# Reading an Interface: A Minibinder Against a TonB Family Protein

The target is a TonB family protein from *Paracoccus alkanivorans*; the sequence shown may be one domain of it.

Target: MGMRKLVAVLAFTLIGVAAGADTSSDLKSWGLKIRASLRDVLSEQDKTKHNTNDVNSYKAVVGVKLRPNGEVLDVAVFDSSRKKYDHEVIRRIREASPLPSAPGKMNKDSYAFSLPINAVWRGPVGPFD

Starting binder, 80 residues: NPPSGELPLVEVEKDPEKPYYLLKVYFYDRGRPIKLKHRVLKSLTEEEKLESLRKFLESKGISEDVVDATVEVLREVLNQ

Structure prediction before any mutation:
């Protein structure tokens, strides 16, 4: 056995400086709901159409700016494993507006979340083709 | 003073072959999506690592509230 490269990626989203009524627990809970919704949106069209051993993935870090009511104002891909899919991913997230609304009262007009996403499928034709 | 709340993402890559952690930070600043990379020596104390990131982000002209939020995210990640 060769030495396994130990690469640990720790990812965390926290806002601790929100003014006034916003709490870090509410914003964290909201971010988790948004991320779960994005997972559903990106896997909504299961593409296991091909009987093949090839497993493919798309990993990205996306930015989503939205109103407390869930209205999507902006979507960006900060980084991705396959740039050719970025445009379709952005389109699907925009089309999924509104995303989950904030769980409590928010004191800002909009919030921008930076979130990791992942999609996995089998075969050469993926959900973002 | 930005009109929106910013929730940055910080990834910490810990490669045993390197004397540093690679920090990848992602956030909106002034309406623009930004990705930055910064190396911080493993041998630094936690507070030194946080200050290293702060000075780096300030050198890039990142808004103070985004710098503060990003440094606090790194603090959370380092304490997991």

Structures and outcomes here are computed, not measured: a structure prediction model scored how each change affected the interface, no laboratory tested it, and whether any design really binds is unknown.

## The second strand and its adjoining loops

The first mutant carries L9→Y/E17→R. In the starting design, binder residue L9 sits on strand 2 and packs against A11, V61, S114 and P116 of the target. E17, in a loop, has no lasting contact. Is this variant predicted to be a stronger binder than the running best?

No, weaker, and by a wide margin in the prediction. Neither new side chain can be placed on the target with any confidence. Tyrosine is bulkier and more polar than leucine, which may suit this largely greasy spot poorly, but the pair was tested together, so the blame can't be assigned.

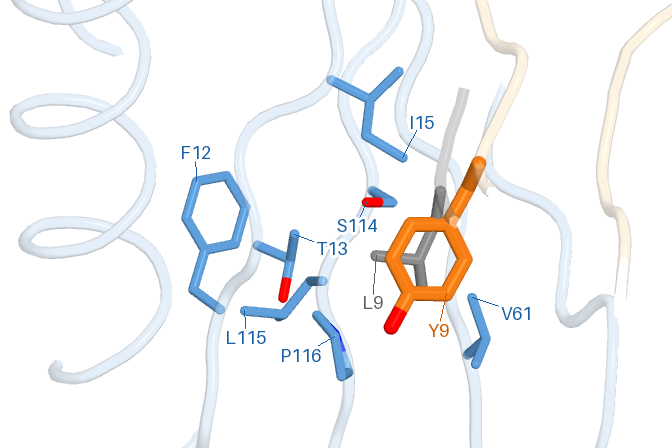
Close-up of L9→Y, with the old side chain in gray, the new one in orange and target residues F12, T13, I15, V61, S114, L115 and P116 in blue. Throughout, dashed lines are the polar contacts of just the one model drawn; the text goes by what most predictions agree on, which may be fewer bonds.

Next comes P8→H/E13→V. P8, in a loop, only grazes F12, T13, L14 and S114 of the target, while E13, on strand 2, rests against V7. Categorise the pair by its predicted effect: affinity-enhancing, affinity-reducing or affinity-neutral?

Affinity-reducing, and strongly so by prediction. The model finds no trustworthy position for H8 or V13. The contacts being replaced are modest and don't account for so large a drop, nor do they show which substitution matters more.

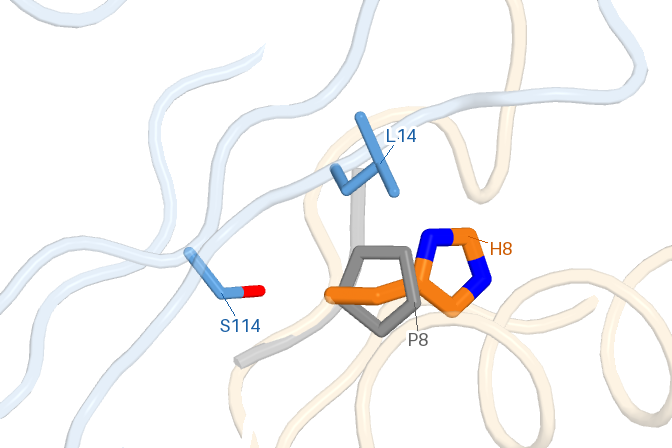
Close-up of P8→H, the variant laid onto the earlier design's pose, with target residues L14 and S114.

Now take V10→G/K14→R. V10, on strand 2, lightly touches L10, A11 and F12 of the target; K14, in the loop that follows, lightly touches L6 and A8. In what direction, if any, would the pair move predicted binding?

Downward, a long way, according to the prediction. No reliable arrangement on the target emerges. K14→R keeps the positive charge, so V10→G is the more natural suspect: glycine has no side chain and may loosen the strand. That remains an inference, since the two were never separated.

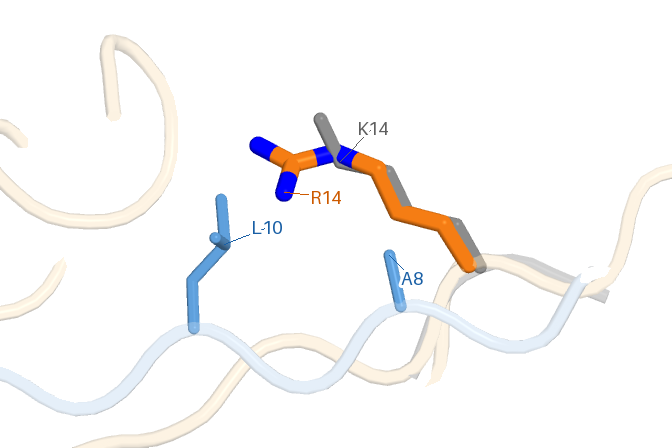
Close-up of K14→R, the variant laid onto the earlier design's pose, with target residues A8 and L10.

## The N-terminal loop

P3→Y/D15→L changes two loop positions. P3 skims K108, D109 and S110 of the target, and D15 has no lasting contact. Does the pair weaken predicted binding?

Yes, it is predicted to, plainly though not drastically. Y3 now packs against K108, while L15 still touches nothing steadily. A large aromatic side chain may be a poor match for this polar stretch of target, though D15→L can't be excluded as a contributor.

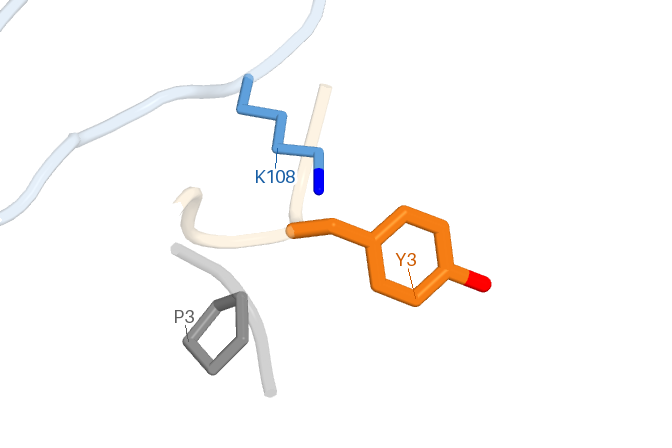
Close-up of P3→Y, with target residue K108.

The same proline can be replaced on its own, by P3→N. The old residue is again P3, with its slight contacts to K108, D109 and S110. If you tried this in the binder, what outcome for predicted binding would you anticipate?

An improvement, the prediction says, and a clear one. N3 forms backbone-to-backbone hydrogen bonds with D109 and S110 and packs against D109. Elsewhere, the backbone of P2 gains a hydrogen bond to K108, and V73 now packs on T13. A small polar side chain probably sits more easily here than a bulky ring. P3→N joins the running best.

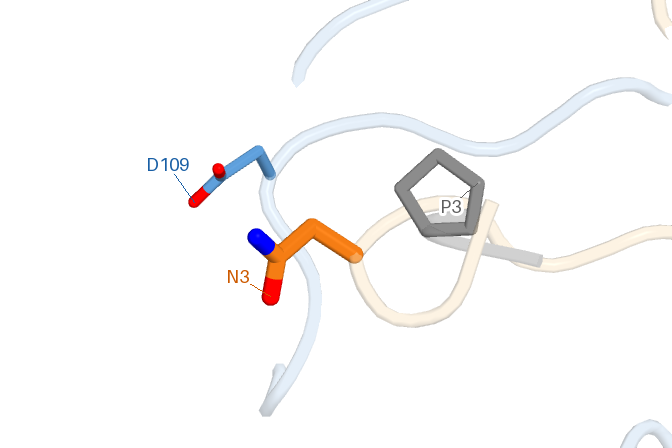
Close-up of P3→N, with target residue D109.

## The third strand and its neighbours

E11→A/Y26→M touches two strands. E11, on strand 2, brushes V61 of the target. Y26, on strand 3, packs against V61 and F78, and its backbone hydrogen-bonds to S114. What happens to predicted binding when the binder carries both?

Binding probably deteriorates, and severely, in the prediction. Neither A11 nor M26 receives a dependable placement. Y26 gives up the larger set of contacts, and methionine lacks its aromatic ring, which may matter beside F78; the pairing with E11→A leaves this unproven.

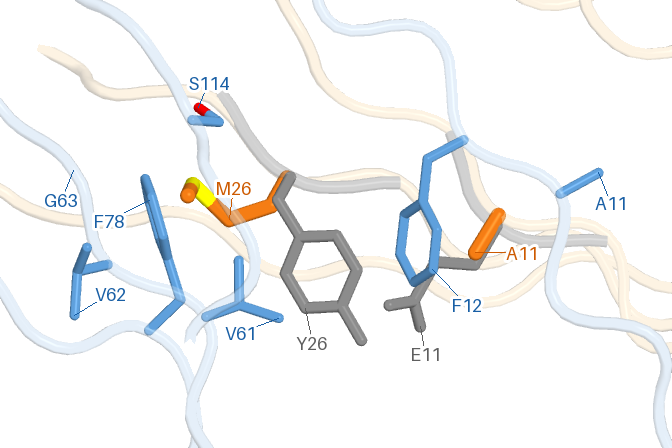
Close-up of Y26→M and E11→A, the variant laid onto the earlier design's pose, with target residues A11, F12, V61, V62, G63, F78 and S114.

G5→D/Y26→V returns to strand 3 and adds a strand 1 position. G5 makes backbone-to-backbone hydrogen bonds with S110 and A112 of the target; Y26 has the packing and backbone bond just described. Is this variant predicted to be a stronger binder than the running best?

No, it is predicted to be much weaker. The binder takes up a different pose, in which neither D5 nor V26 holds a steady contact. Aspartate brings bulk and charge where glycine had neither, and valine is much smaller than tyrosine. Either could contribute.

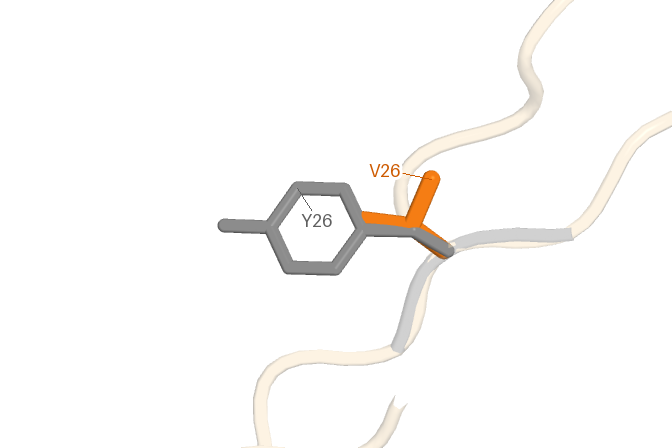
Close-up of Y26→V, the old binder laid onto the new pose, with no target residue close enough to be drawn.

Y28→A is a single substitution on strand 3. Y28 packs against G63, F78 and A112 of the target, and its side chain hydrogen-bonds to D74 and to the backbone of G63. Is its predicted effect affinity-enhancing, affinity-reducing or affinity-neutral?

Affinity-reducing, with a large predicted loss. The pose changes and A28 touches nothing steadily. With no second substitution to share the blame, the result points to Y28 itself: alanine is probably too small to replace what tyrosine covers.

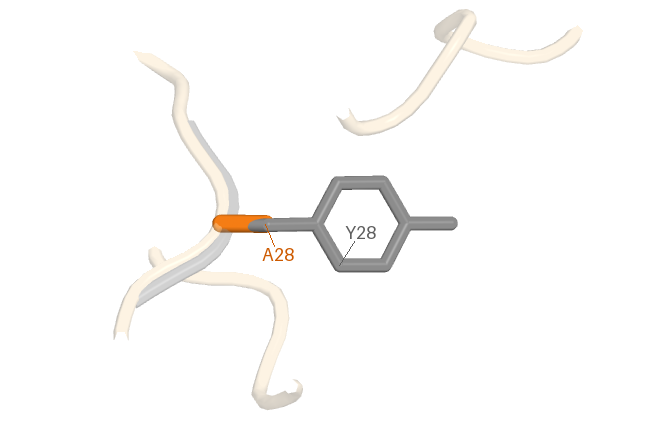
Close-up of Y28→A, the old binder laid onto the new pose, with no target residue close enough to be drawn.

E11→H/Y26→W keeps an aromatic ring at position 26. As before, E11 brushes V61 of the target, while Y26 packs on V61 and F78 with its backbone bonded to S114. In what direction, if any, would the pair move predicted binding?

Downward, and far, by prediction. No confident arrangement exists from which to read new contacts. Tryptophan is aromatic but larger than tyrosine, so a ring alone may not satisfy this position. E11→H remains a possible contributor.

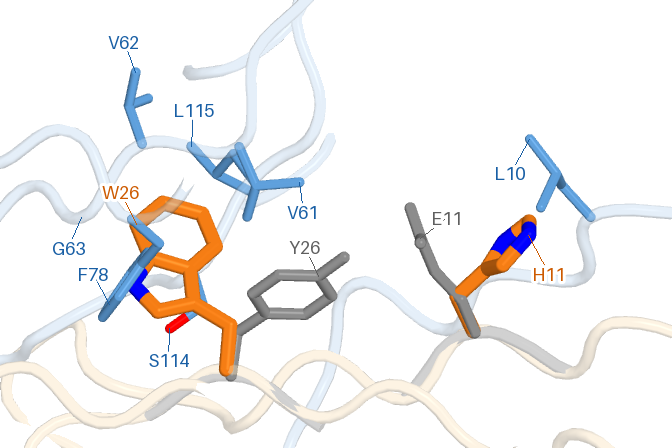
Close-up of Y26→W and E11→H, the variant laid onto the earlier design's pose, with target residues L10, V61, V62, G63, F78, S114 and L115.

## The strand pair at the centre

L9→Q tests strand 2 alone. In the running best, L9 packs against F12, V61, S114 and P116 of the target. Does the substitution weaken predicted binding?

Yes, it does, heavily, in the prediction. The pose shifts and Q9 keeps no steady contact. The losses reach the N-terminal loop, where N3 no longer packs on D109 or bonds to S110, and P2 loses its bond to K108. Glutamine's polar side chain is likely a poor substitute for leucine among largely nonpolar neighbours.

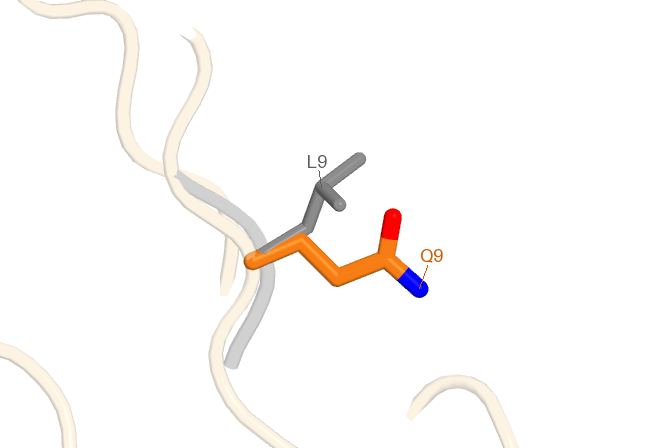
Close-up of L9→Q, the old binder laid onto the new pose, with no target residue close enough to be drawn.

S4→T/L7→I makes two conservative changes on strand 1. S4 hydrogen-bonds to S110 of the target. L7 packs against L27, Y111, A112 and F113, and pairs backbone to backbone with A112 and S114. If you tried both in the binder, what outcome for predicted binding would you anticipate?

An improvement, and a plain one, the prediction suggests. T4 keeps the bond to S110 and adds packing on K65, S110 and Y111. I7 keeps its backbone pairing but packs only on Y111 and F113, and P2 loses its bond to K108. Threonine's extra methyl group may explain the new packing; the separate contributions are unknown. Both substitutions join the running best.

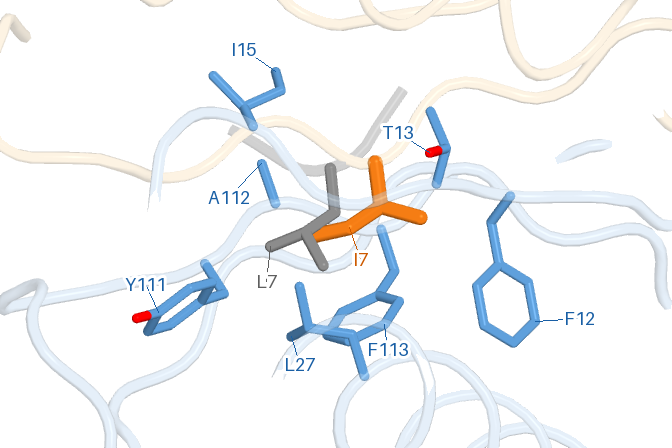
Close-up of L7→I, with target residues F12, T13, I15, L27, Y111, A112 and F113.

E6→R/F27→M changes two residues with light contacts. E6, on strand 1, grazes A112 of the target, and F27, on strand 3, grazes F78 and S114. What happens to predicted binding when the binder carries both?

Binding probably deteriorates sharply, by prediction. R6 now grazes D74 and A76, M27 only F78. The pose shifts, T4 loses its packing on S110 and Y111, and K35 loses its packing on D79. The direct contacts alone don't explain such a fall, and neither substitution can be singled out.

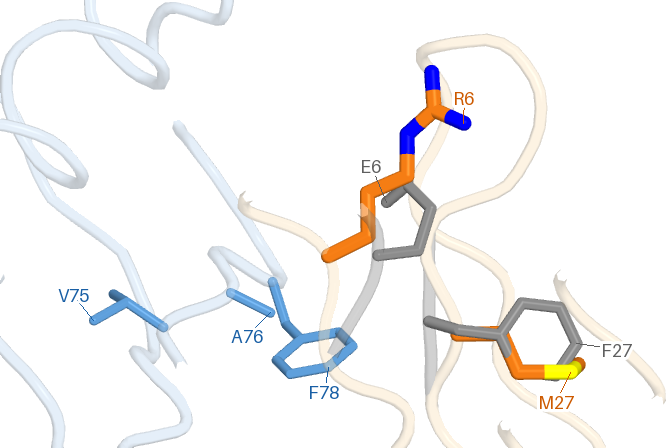
Close-up of E6→R and F27→M, the old binder laid onto the new pose, with target residues V75, A76 and F78.

## Strand 1 and the second helix

E6→T/V73→T puts threonine at two sites. E6 still grazes A112 of the target, and V73, on helix 2, packs against T13. Is this variant predicted to be a stronger binder than the running best?

Yes, stronger, by a clear predicted margin. Yet T6 still only grazes A112, and T73 has just slight contact with A11 and T13, so the contacts don't explain the gain. Removing a negative charge beside nonpolar A112 may help, but V73→T came with it. Both substitutions join the running best.

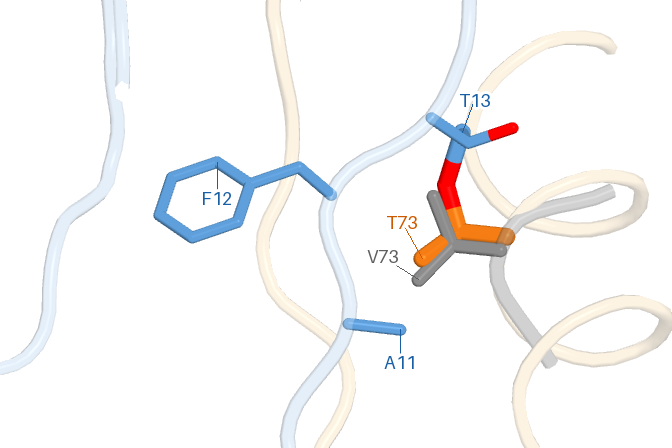
Close-up of V73→T, with target residues A11, F12 and T13.

## The greasy core and the outer loop

L9→I replaces one hydrophobic residue with another of the same size. L9 now packs against L10, V61, S114 and P116 of the target. Is the predicted effect affinity-enhancing, affinity-reducing or affinity-neutral?

Affinity-reducing: a plain predicted loss, smaller than that from L9→Q. I9 packs on F12, S114 and P116, but no longer on L10 or V61. Isoleucine is equally greasy but branched differently, so shape probably matters here as well as hydrophobicity.

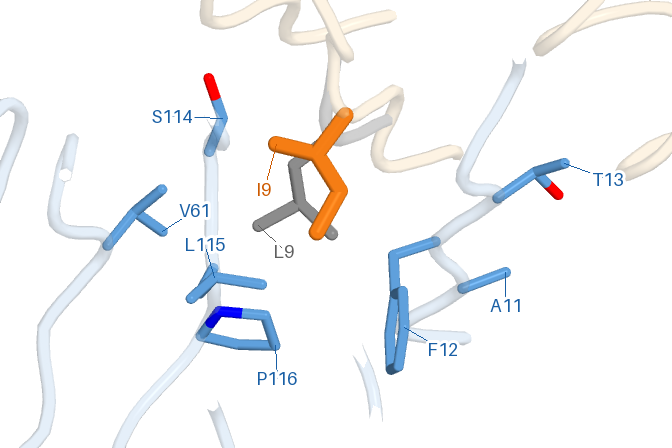
Close-up of L9→I, with target residues A11, F12, T13, V61, S114, L115 and P116.

K14→A/Y28→W pairs the outer loop with strand 3. K14 grazes L6 of the target. Y28 packs on G63, F78 and A112, with side-chain hydrogen bonds to D74 and the backbone of G63. In what direction, if any, would the pair move predicted binding?

No direction; the prediction has it staying put. A14 grazes A8 and V9. W28 packs on G63, V64, D74, A76, F78 and A112, and bonds to the backbone of F113. Another large aromatic residue seems able to stand in for tyrosine, though its wider contacts bring no visible gain.

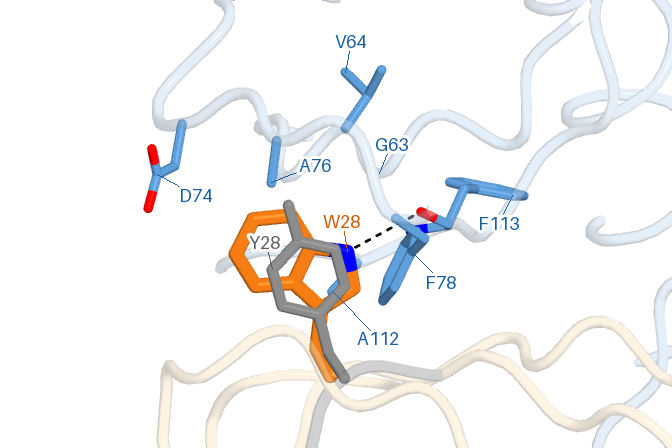
Close-up of Y28→W, with target residues G63, V64, D74, A76, F78, A112 and F113.

E13→A/K14→F concerns the end of strand 2 and the loop beyond. Both E13 and K14 only graze L6 of the target. Does the pair weaken predicted binding?

No, predicted binding looks unaffected. A13 has no steady contact, while F14 packs against L6. One added hydrophobic contact at this edge apparently counts for little, unless it offsets a small cost from E13→A.

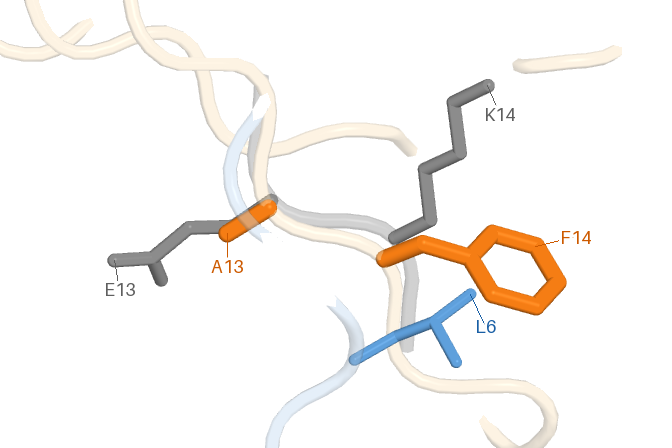
Close-up of K14→F and E13→A, with target residue L6.

## Strand 3, the helix and the rim

T6→E/Y28→Q restores the original glutamate at position 6 and changes strand 3. T6 grazes A112 of the target; Y28 has its packing on G63, F78 and A112 and its bonds to D74 and the G63 backbone. If you tried both in the binder, what outcome for predicted binding would you anticipate?

A decline, and a large one, in the prediction. The pose is different, and neither E6 nor Q28 holds a steady contact. Glutamine is polar and lacks the ring that packs on F78, which may be the greater problem, but T6→E was changed alongside it.

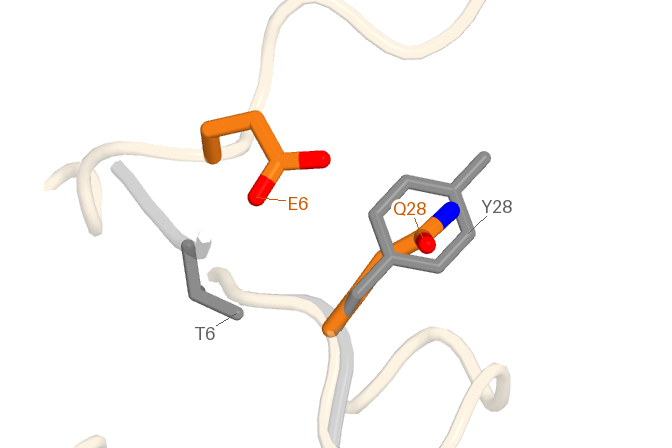
Close-up of Y28→Q and T6→E, the old binder laid onto the new pose, with no target residue close enough to be drawn.

E11→L/T73→K pairs strand 2 with helix 2. E11 brushes V61 of the target, and T73 lightly touches A11 and T13. What happens to predicted binding when the binder carries both?

Binding probably stays level, by prediction. L11 still brushes V61, and K73 has no steady contact. Y26 gains a hydrogen bond to D79 and packs against it, without a visible benefit. Both sites probably tolerate change because their contacts were slight to begin with.

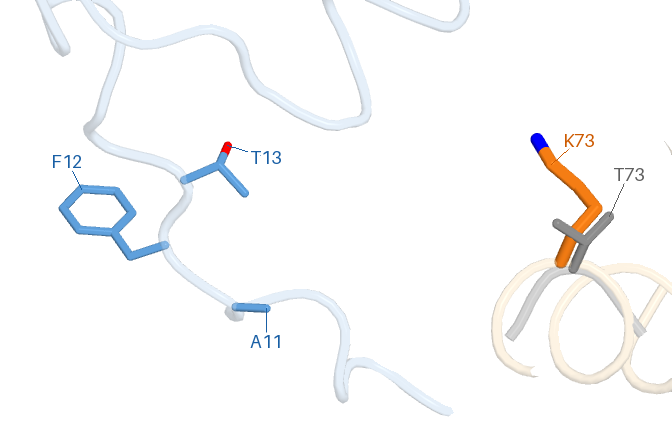
Close-up of T73→K, with target residues A11, F12 and T13.

Y28→L/K35→R joins strand 3 to strand 4. Y28 has the packing and hydrogen bonds already described, and K35 forms a salt bridge with D79 of the target. Is this variant predicted to be a stronger binder than the running best?

No, equivalent, as far as the prediction can tell. L28 still packs on G63, F78 and A112 but loses both hydrogen bonds, while R35 keeps the salt bridge. Packing may therefore matter more than those bonds at position 28, and either positive charge appears to serve at position 35.

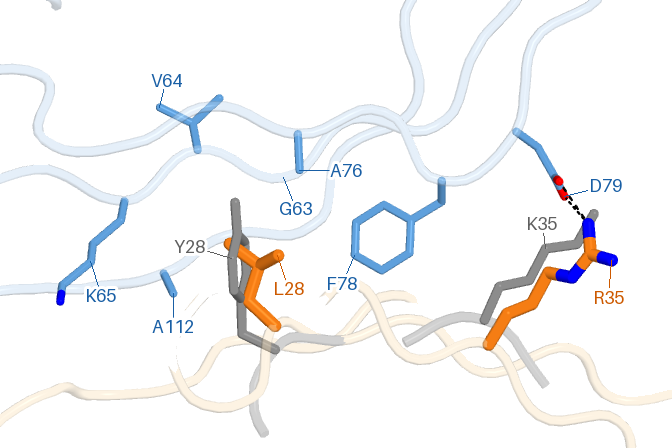
Close-up of Y28→L and K35→R, with target residues G63, V64, K65, A76, F78, D79 and A112.

## The finished interface

The overall best carries P3→N, S4→T, E6→T, L7→I and V73→T, and is predicted to bind far better than the starting design.

Final binder: NPNTGTIPLVEVEKDPEKPYYLLKVYFYDRGRPIKLKHRVLKSLTEEEKLESLRKFLESKGISEDVVDATVETLREVLNQ

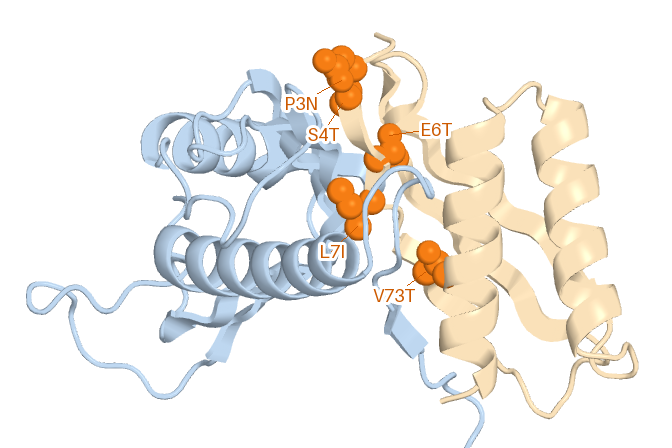
The whole final complex, with the target in pale blue, the binder in pale orange and the side chains that differ from the start as orange spheres.

## What this target wants from a binder

The predictions favor a binder whose first strand pairs backbone to backbone with the target's S110, A112 and S114, through G5 and I7. Glycine is the safe choice at position 5, since its one replacement, aspartate, fell in a pair. Threonine at position 4 and isoleucine at 7 are favored together, and a neutral residue at 6 looks preferable to a charged one, though every test there was paired. At position 3, a small polar asparagine beside D109 is the clearest single gain.

The core needs hydrophobic side chains of the right shape. Leucine at position 9 outdoes isoleucine and glutamine in single tests. Position 28 wants a large side chain that can pack on G63, F78 and A112: tyrosine, tryptophan and leucine all appear to serve, while alanine fails alone and glutamine fails in a pair. Tyrosine at 26 is best kept, as methionine, valine and tryptophan all came with large predicted losses, each alongside another change.

At the rim, a positive charge at position 35 suits D79. Positions 14 and 73 look tolerant, so they are poor places to seek large gains. Avoid polar or undersized replacements in the core, and be wary of glycine at 10 and histidine at 8, whose paired tests were predicted to fail badly.